Engineer: This site on a putative uroporphyrin-III C-methyltransferase from Hyphomicrobium mixes hydrophobic side chains with acids and lysines. A binder must cover the greasy patches while accommodating the charges around them.

The target sequence: MATKSVQRQASIGLKRVYDPPSADDGMRVLVDRLWPRGLSKDAAKVDVWMKEAAPSAELRKWFHHEPERWNEFKHRYRQELAANVDAVEYLRELAKSKPLTLLFAAHDTEHNNAVVLLDFLQHGHAPRPQTSPAQAR

The starting nanobody: EVQLVESGGGLVQTGGSLRLSCTASGSISSFVGLGWYRQVPGTQYELVAGILSSGITYYEDSVKGRFTISRDNAKNTLYLQMNSLKPEDTGMYYCAGFTRGRDGLSWGQGTQVTVSS

In silico complex, binder last:
Amino acid sequence: MATKSVQRQASIGLKRVYDPPSADDGMRVLVDRLWPRGLSKDAAKVDVWMKEAAPSAELRKWFHHEPERWNEFKHRYRQELAANVDAVEYLRELAKSKPLTLLFAAHDTEHNNAVVLLDFLQHGHAPRPQTSPAQAR
Amino acid sequence: EVQLVESGGGLVQTGGSLRLSCTASGSISSFVGLGWYRQVPGTQYELVAGILSSGITYYEDSVKGRFTISRDNAKNTLYLQMNSLKPEDTGMYYCAGFTRGRDGLSWGQGTQVTVSS
């Protein structure tokens, strides 16, 4: 089952919302602002659609999945998440109760909002020492 | 298994208030998370407000400051106080929750809220 790399995932995983649901997913949380095109609610099996944890519409449109914008996207989205204490705190506490899978629609499985959110939720939980990217550079 | 039953919906004018109630067939304290979802016809379910057993709450941005989720374990009831209602709040409201088990959400049958202009 370790086809994915270590993602600081004690109780939180990642999956494309278009991939088949699995019992191992636990609580399925969609973290995109827009509903996935072409996917019915019955097929998606989303337990929580938490739009408020997603990047702002402005940031999403600016990023437009351009690879050269990835580092700046991560920076801006982390700022949005830091200001969104309620959503972040809720997701962190939820993860203590049940396994979570963060769902996303993007084709790029390594450069998307859910990857940034996962890292943000698990800040300070890594098995190795970890410093803030701003401090460590 | 545990059944959730909503009540308190109805027709109300813009600016009015409603209080939704949700009772559980088993103990409500067995839920580690409870929430209110709403569905406007033709749309997806959205989490409007949630409350965890730890007491941590969550609100969708559009209802912050107007809605309050709470629970009363002694009365075995989850509440949603909805103030300053707007036509955009119109929809079917569902109580839902999850326990420590591996199953997903338990859902109620819903209660209709209609806000007239």

How do they meet?

Analyst: Structures and outcomes here are all computational predictions, judged at the interface, and are not measurements. Numbering runs sequentially along each chain, without an antibody scheme. The binder's CDR2 gathers Leu52, Ile56 and Tyr58 around Tyr90 on a target helix. CDR3 offers backbone hydrogen bonds to target Lys98, while the framework meets target Asp47, Val48, Trp49 and Lys51.

Engineer: Each round is compared with the template, the best design so far. What about tyrosine in place of Leu52?

Analyst: Predicted affinity decreases sharply. Leucine rests against target Tyr90, Glu93 and Leu94, whereas the variant cannot be placed reliably. The ring may be too bulky there.

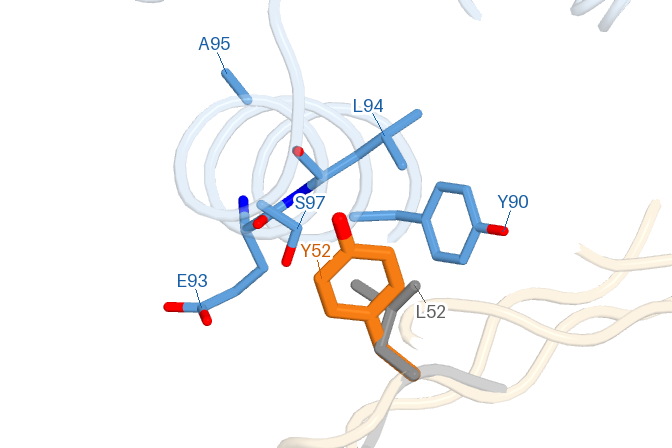
Tyrosine in place of Leu52, overlaid on the template's pose near target Tyr90, Glu93 and Leu94, with the old side chain gray, the new orange and the target blue. Each close-up shows one of several predicted models, with close polar atoms joined by dashes; the text goes by what most predictions agree on, which may be fewer bonds.

Engineer: And leucine in place of Ile56?

Analyst: That is predicted to be neutral. Leucine keeps target Glu93 and trades Tyr90 for Glu89, suggesting some latitude in aliphatic shape. The template is unchanged.

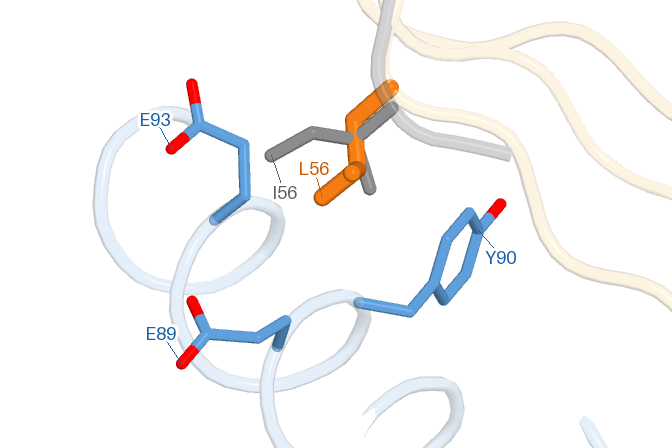
Leucine in place of Ile56, beside target Glu89, Tyr90 and Glu93.

Engineer: In CDR3, isoleucine in place of Thr99 with histidine in place of Leu105?

Analyst: The pair is strongly disfavored by the calculation. Histidine still meets target Asp47, but position 99 loses its backbone hydrogen bond to target Lys98. Binder Tyr37, Ile56 and Phe98 also lose contacts, suggesting a wider shift that cannot be assigned to either replacement.

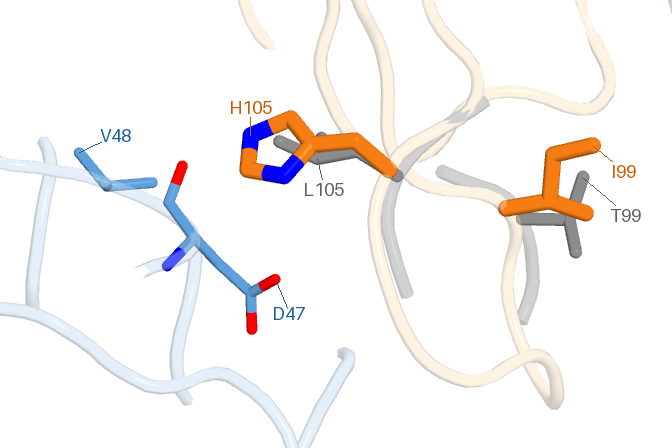
Histidine in place of Leu105 and isoleucine in place of Thr99, with target Asp47 and Val48.

Engineer: Isoleucine in place of Leu52, plus asparagine in place of Ser54, both in CDR2?

Analyst: This variant is predicted to bind more weakly. Isoleucine retains leucine's partners, and asparagine hydrogen-bonds to target Glu93, which serine only grazes. The backbone of binder Thr43 also bonds to target Lys41. However, binder Ile56 leaves target Tyr90, and binder Lys64 loses its salt bridge to target Asp86. The new bonds apparently fail to compensate.

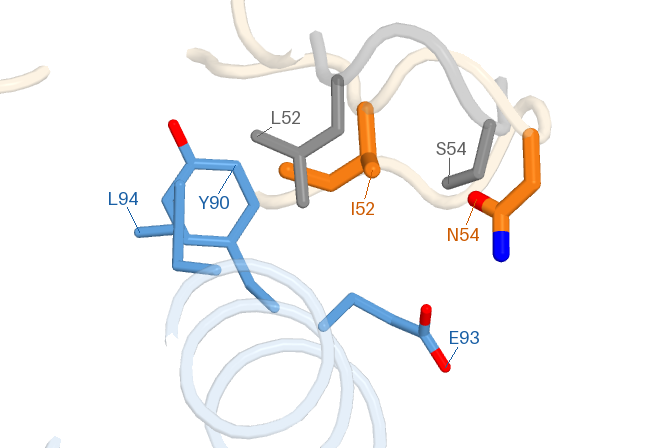
Isoleucine in place of Leu52 and asparagine in place of Ser54, with target Tyr90, Glu93 and Leu94.

Engineer: What does serine in place of Ile56 do?

Analyst: It is predicted to be highly deleterious. Isoleucine lies against target Tyr90 and Glu93, while serine merely brushes Glu89 and Glu93. A small polar group probably covers too little of the helix.

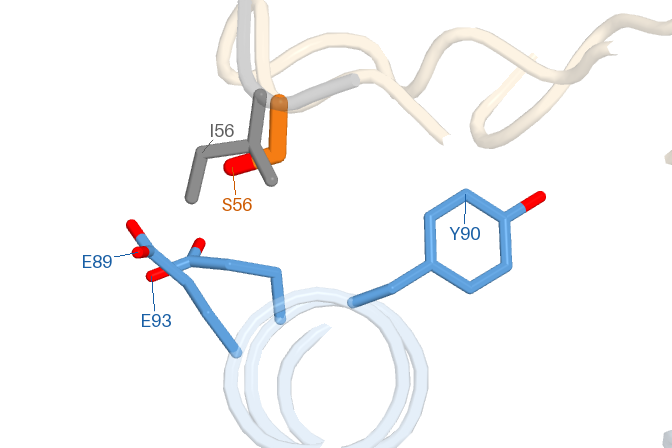
Serine in place of Ile56, near target Glu89, Tyr90 and Glu93.

Engineer: Aspartate in place of Gly50, also in CDR2, with alanine in place of Leu52?

Analyst: That is expected to be a much weaker binder, with no dependable bound arrangement. Gly50 just reaches target Tyr90, so aspartate could crowd a charge against the ring, while alanine would shorten leucine's reach to the helix. Either might be responsible.

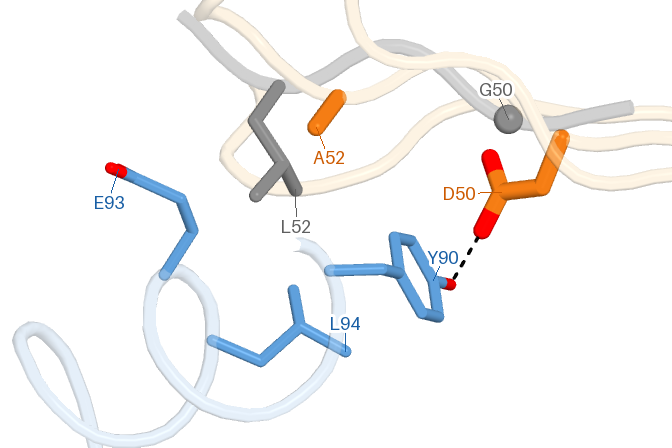
Aspartate in place of Gly50 and alanine in place of Leu52, with target Tyr90, Glu93 and Leu94.

Engineer: Glycine in place of Ile56, and valine in place of Thr99?

Analyst: Predicted affinity decreases greatly, and the binding geometry is uncertain. Glycine removes the side chain covering target Tyr90 and Glu93, and valine might disturb the backbone bond to target Lys98. This round cannot separate them.

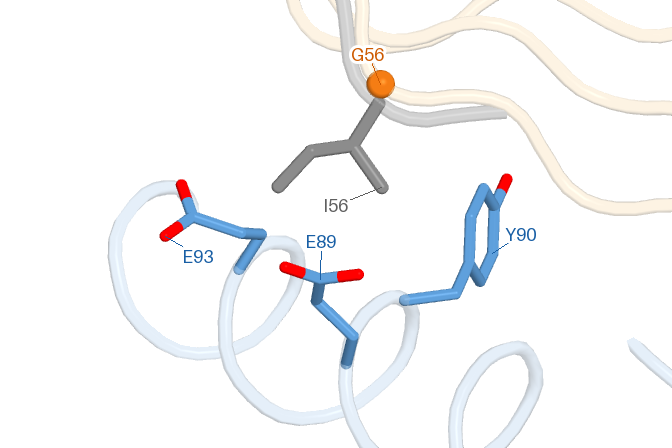
Glycine in place of Ile56, overlaid on the template's pose near target Glu89, Tyr90 and Glu93.

Engineer: How about aspartate in place of Ser54 with asparagine in place of Tyr58?

Analyst: The calculation strongly disfavors them and settles on no convincing complex. Tyrosine spans target Met50, Glu52, Ala87 and Tyr90. Losing its ring could hurt, as could adding an acid near target Glu93.

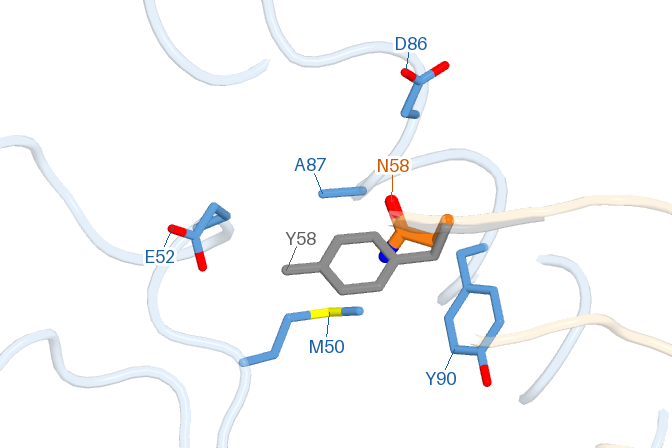
Asparagine in place of Tyr58, overlaid on the template's pose near target Met50, Glu52, Ala87 and Tyr90.

Engineer: Tyrosine in place of Gly50, with serine in place of Leu52?

Analyst: This design is predicted to bind far more weakly. Its placement is unresolved, but plausibly tyrosine crowds target Tyr90 while serine gives up leucine's hydrophobic contacts.

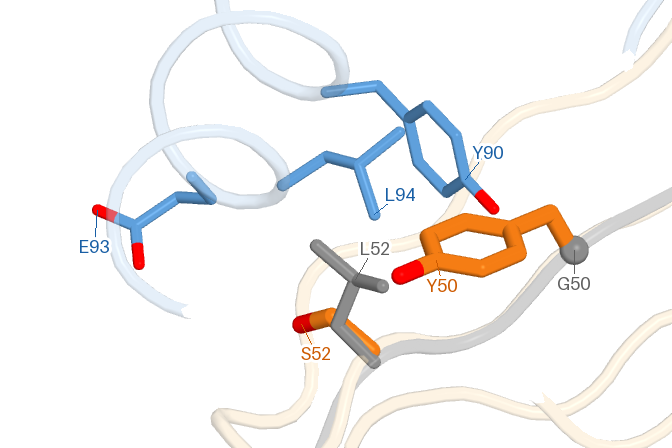
Tyrosine in place of Gly50 and serine in place of Leu52, overlaid on the template's pose near target Tyr90, Glu93 and Leu94.

Engineer: Alanine in place of Thr57, in CDR2?

Analyst: Predicted affinity is essentially unchanged. Threonine only skims target Tyr90 and alanine has no consistent partner, so little seems at stake. The template keeps threonine.

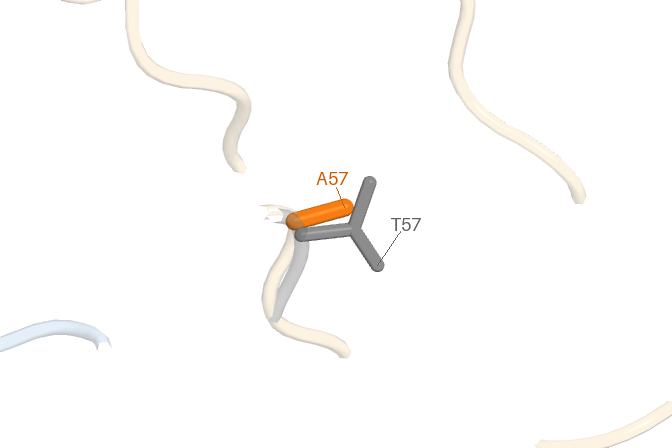
Alanine in place of Thr57, with no target residue close enough to draw.

Engineer: Glutamine in place of Val32 in CDR1, plus arginine in place of Leu105?

Analyst: Together they are predicted to be severely deleterious. Valine touches target Ser97 and leucine target Asp47, but the variant has no trustworthy docked position. Although arginine might seem suited to an aspartate, one or both longer polar side chains may fit poorly.

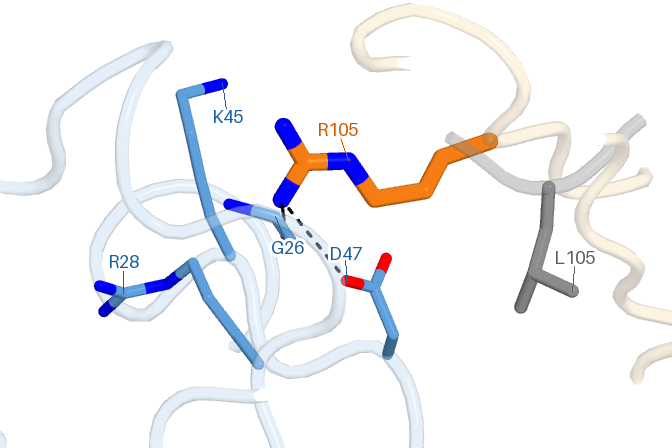
Arginine in place of Leu105, near target Gly26, Arg28, Lys45 and Asp47.

Engineer: Phenylalanine in place of Tyr58, and leucine in place of Phe98 in CDR3?

Analyst: The combination is predicted to be neutral, so the template stands. Position 58 loses target Ala87 and its hydrogen bond to Glu52, yet still lies against Met50, Glu52 and Tyr90. Position 98 keeps target Met27 and Lys98 but loses Leu94. The tyrosine hydroxyl seems dispensable in this pairing.

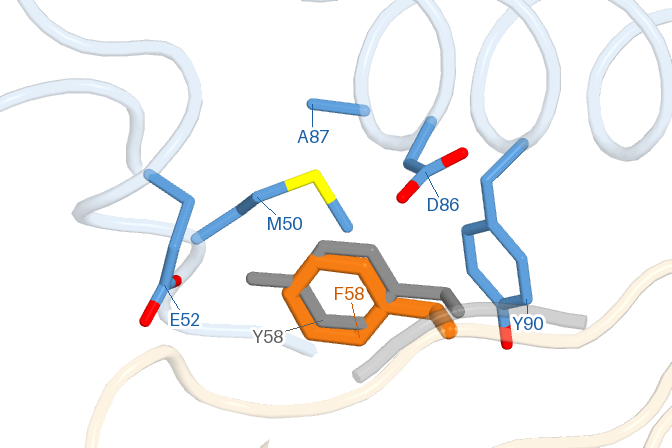
Phenylalanine in place of Tyr58, among target Met50, Glu52, Ala87 and Tyr90.

Engineer: And histidine in place of Tyr58?

Analyst: It is predicted to bind more tightly, and this variant becomes the template. The smaller polar ring stays against target Met50, Glu52 and Tyr90, without tyrosine's Ala87 contact or hydrogen bond. Histidine may suit the acidic surroundings, but the contacts do not explain the gain.

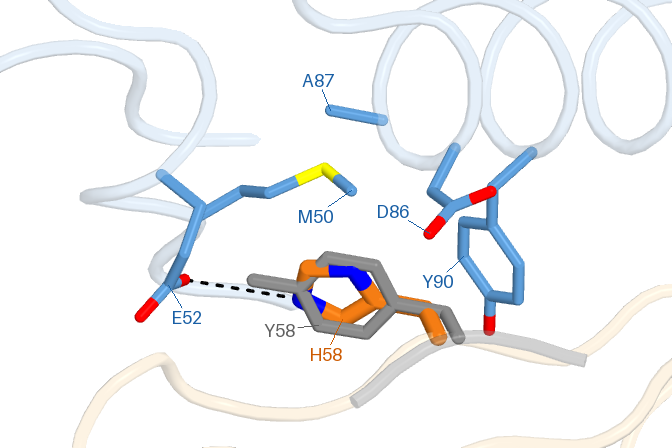
Histidine in place of Tyr58, among target Met50, Glu52, Asp86 and Tyr90.

Engineer: Histidine in place of Gly33 in CDR1, with valine in place of Ile56?

Analyst: Predicted affinity increases, and both join the template. Where glycine has no stable partner, histidine lies against target Met27 and Tyr90 and hydrogen-bonds to the latter. Valine preserves the template's contacts with target Glu89, Tyr90 and Glu93. The backbone of binder Ile51 gains a bond to Tyr90, and binder Phe98 trades target Leu94 for Asp47. Enclosing Tyr90 more fully may help, though neither replacement is tested alone.

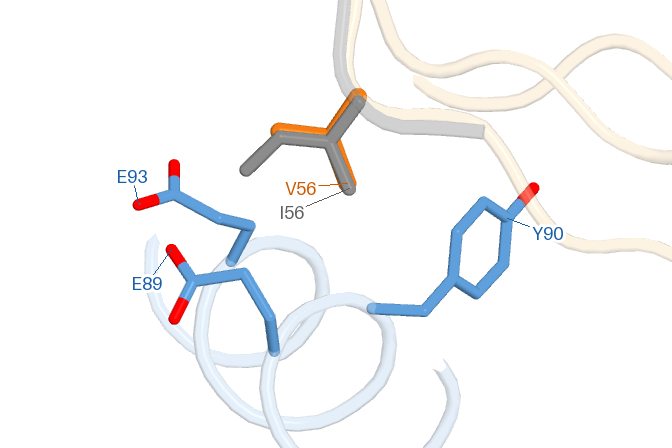
Valine in place of Ile56, beside target Glu89, Tyr90 and Glu93.

Engineer: What about asparagine in place of Gly50?

Analyst: That is expected to be a far weaker binder, and no reliable complex emerges. Glycine sits at the edge of target Tyr90. Along with the aspartate and tyrosine variants, this suggests there is little room for a side chain.

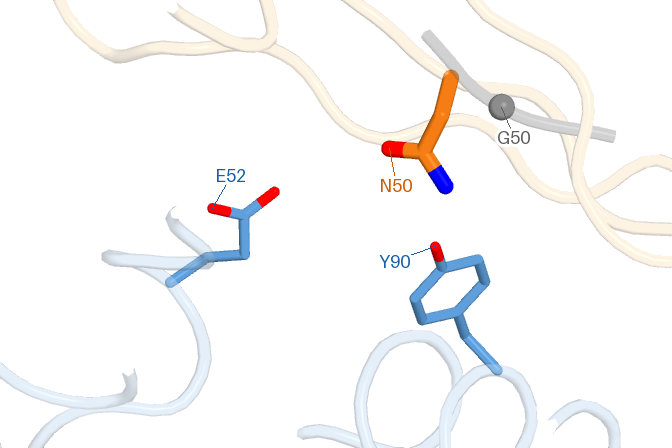
Asparagine in place of Gly50, near target Glu52 and Tyr90.

Engineer: Valine in place of Leu34 in CDR1, with asparagine in place of Asp103 in CDR3?

Analyst: The pair is favored by the calculation and is carried forward. Position 34 only grazes target Tyr90 either way. In the template, aspartate scarcely reaches target Ala23 and Lys98, whereas asparagine hydrogen-bonds to Lys98 and the Ala23 backbone. An amide can donate to a carbonyl, unlike a carboxylate, which may explain the gain, although valine could contribute.

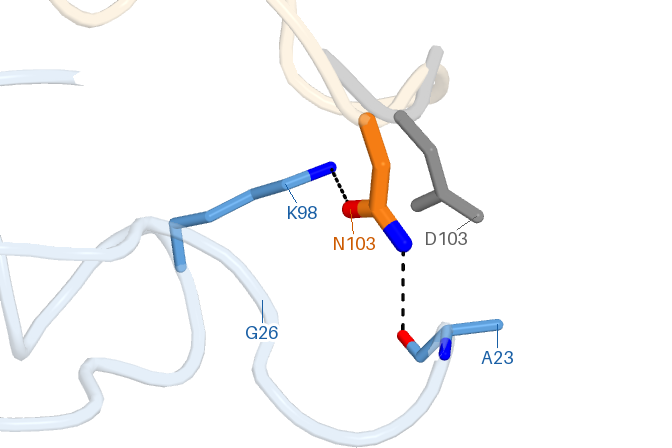
Asparagine in place of Asp103, with target Ala23, Gly26 and Lys98.

Engineer: Which design comes out best overall?

Analyst: The one carrying His33, Val34, Val56, His58 and Asn103. It is predicted to bind far more tightly than the starting nanobody, with a confidently modelled interface.

Its sequence: EVQLVESGGGLVQTGGSLRLSCTASGSISSFVHVGWYRQVPGTQYELVAGILSSGVTHYEDSVKGRFTISRDNAKNTLYLQMNSLKPEDTGMYYCAGFTRGRNGLSWGQGTQVTVSS

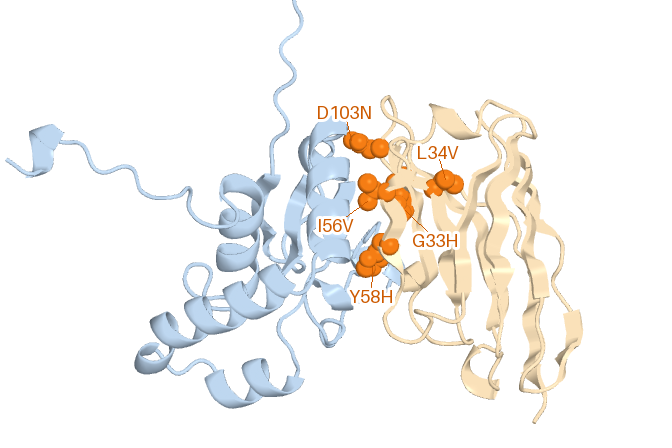
The whole final complex, with the target pale blue, the binder pale orange and side chains that differ from the start as orange spheres.

Engineer: So what does this target want from a binder?

Analyst: The predictions favor surrounding target Tyr90 with leucine at binder position 52, an aliphatic side chain at 56 and a ring at 58, preferably histidine. In the final complex, His58 also recovers the contact with target Ala87 and the hydrogen bond to Glu52. Hydrogen-bonding His33 and Asn103 are favored too, each alongside its companion replacement.

The best design retains CDR3 backbone bonds to target Lys98 and a hydrophobic residue at binder position 98. In its unaltered framework, Tyr37 bonds to the backbone of target Asp47, and Glu46 and Glu60 pair with target Lys51.

The predictions argue against enlarging binder Gly50, putting tyrosine at 52 or serine at 56. Less specifically, they disfavor the paired replacements involving binder Val32, Ser54, Thr99 or Leu105, and new hydrogen bonds gained at the expense of existing contacts.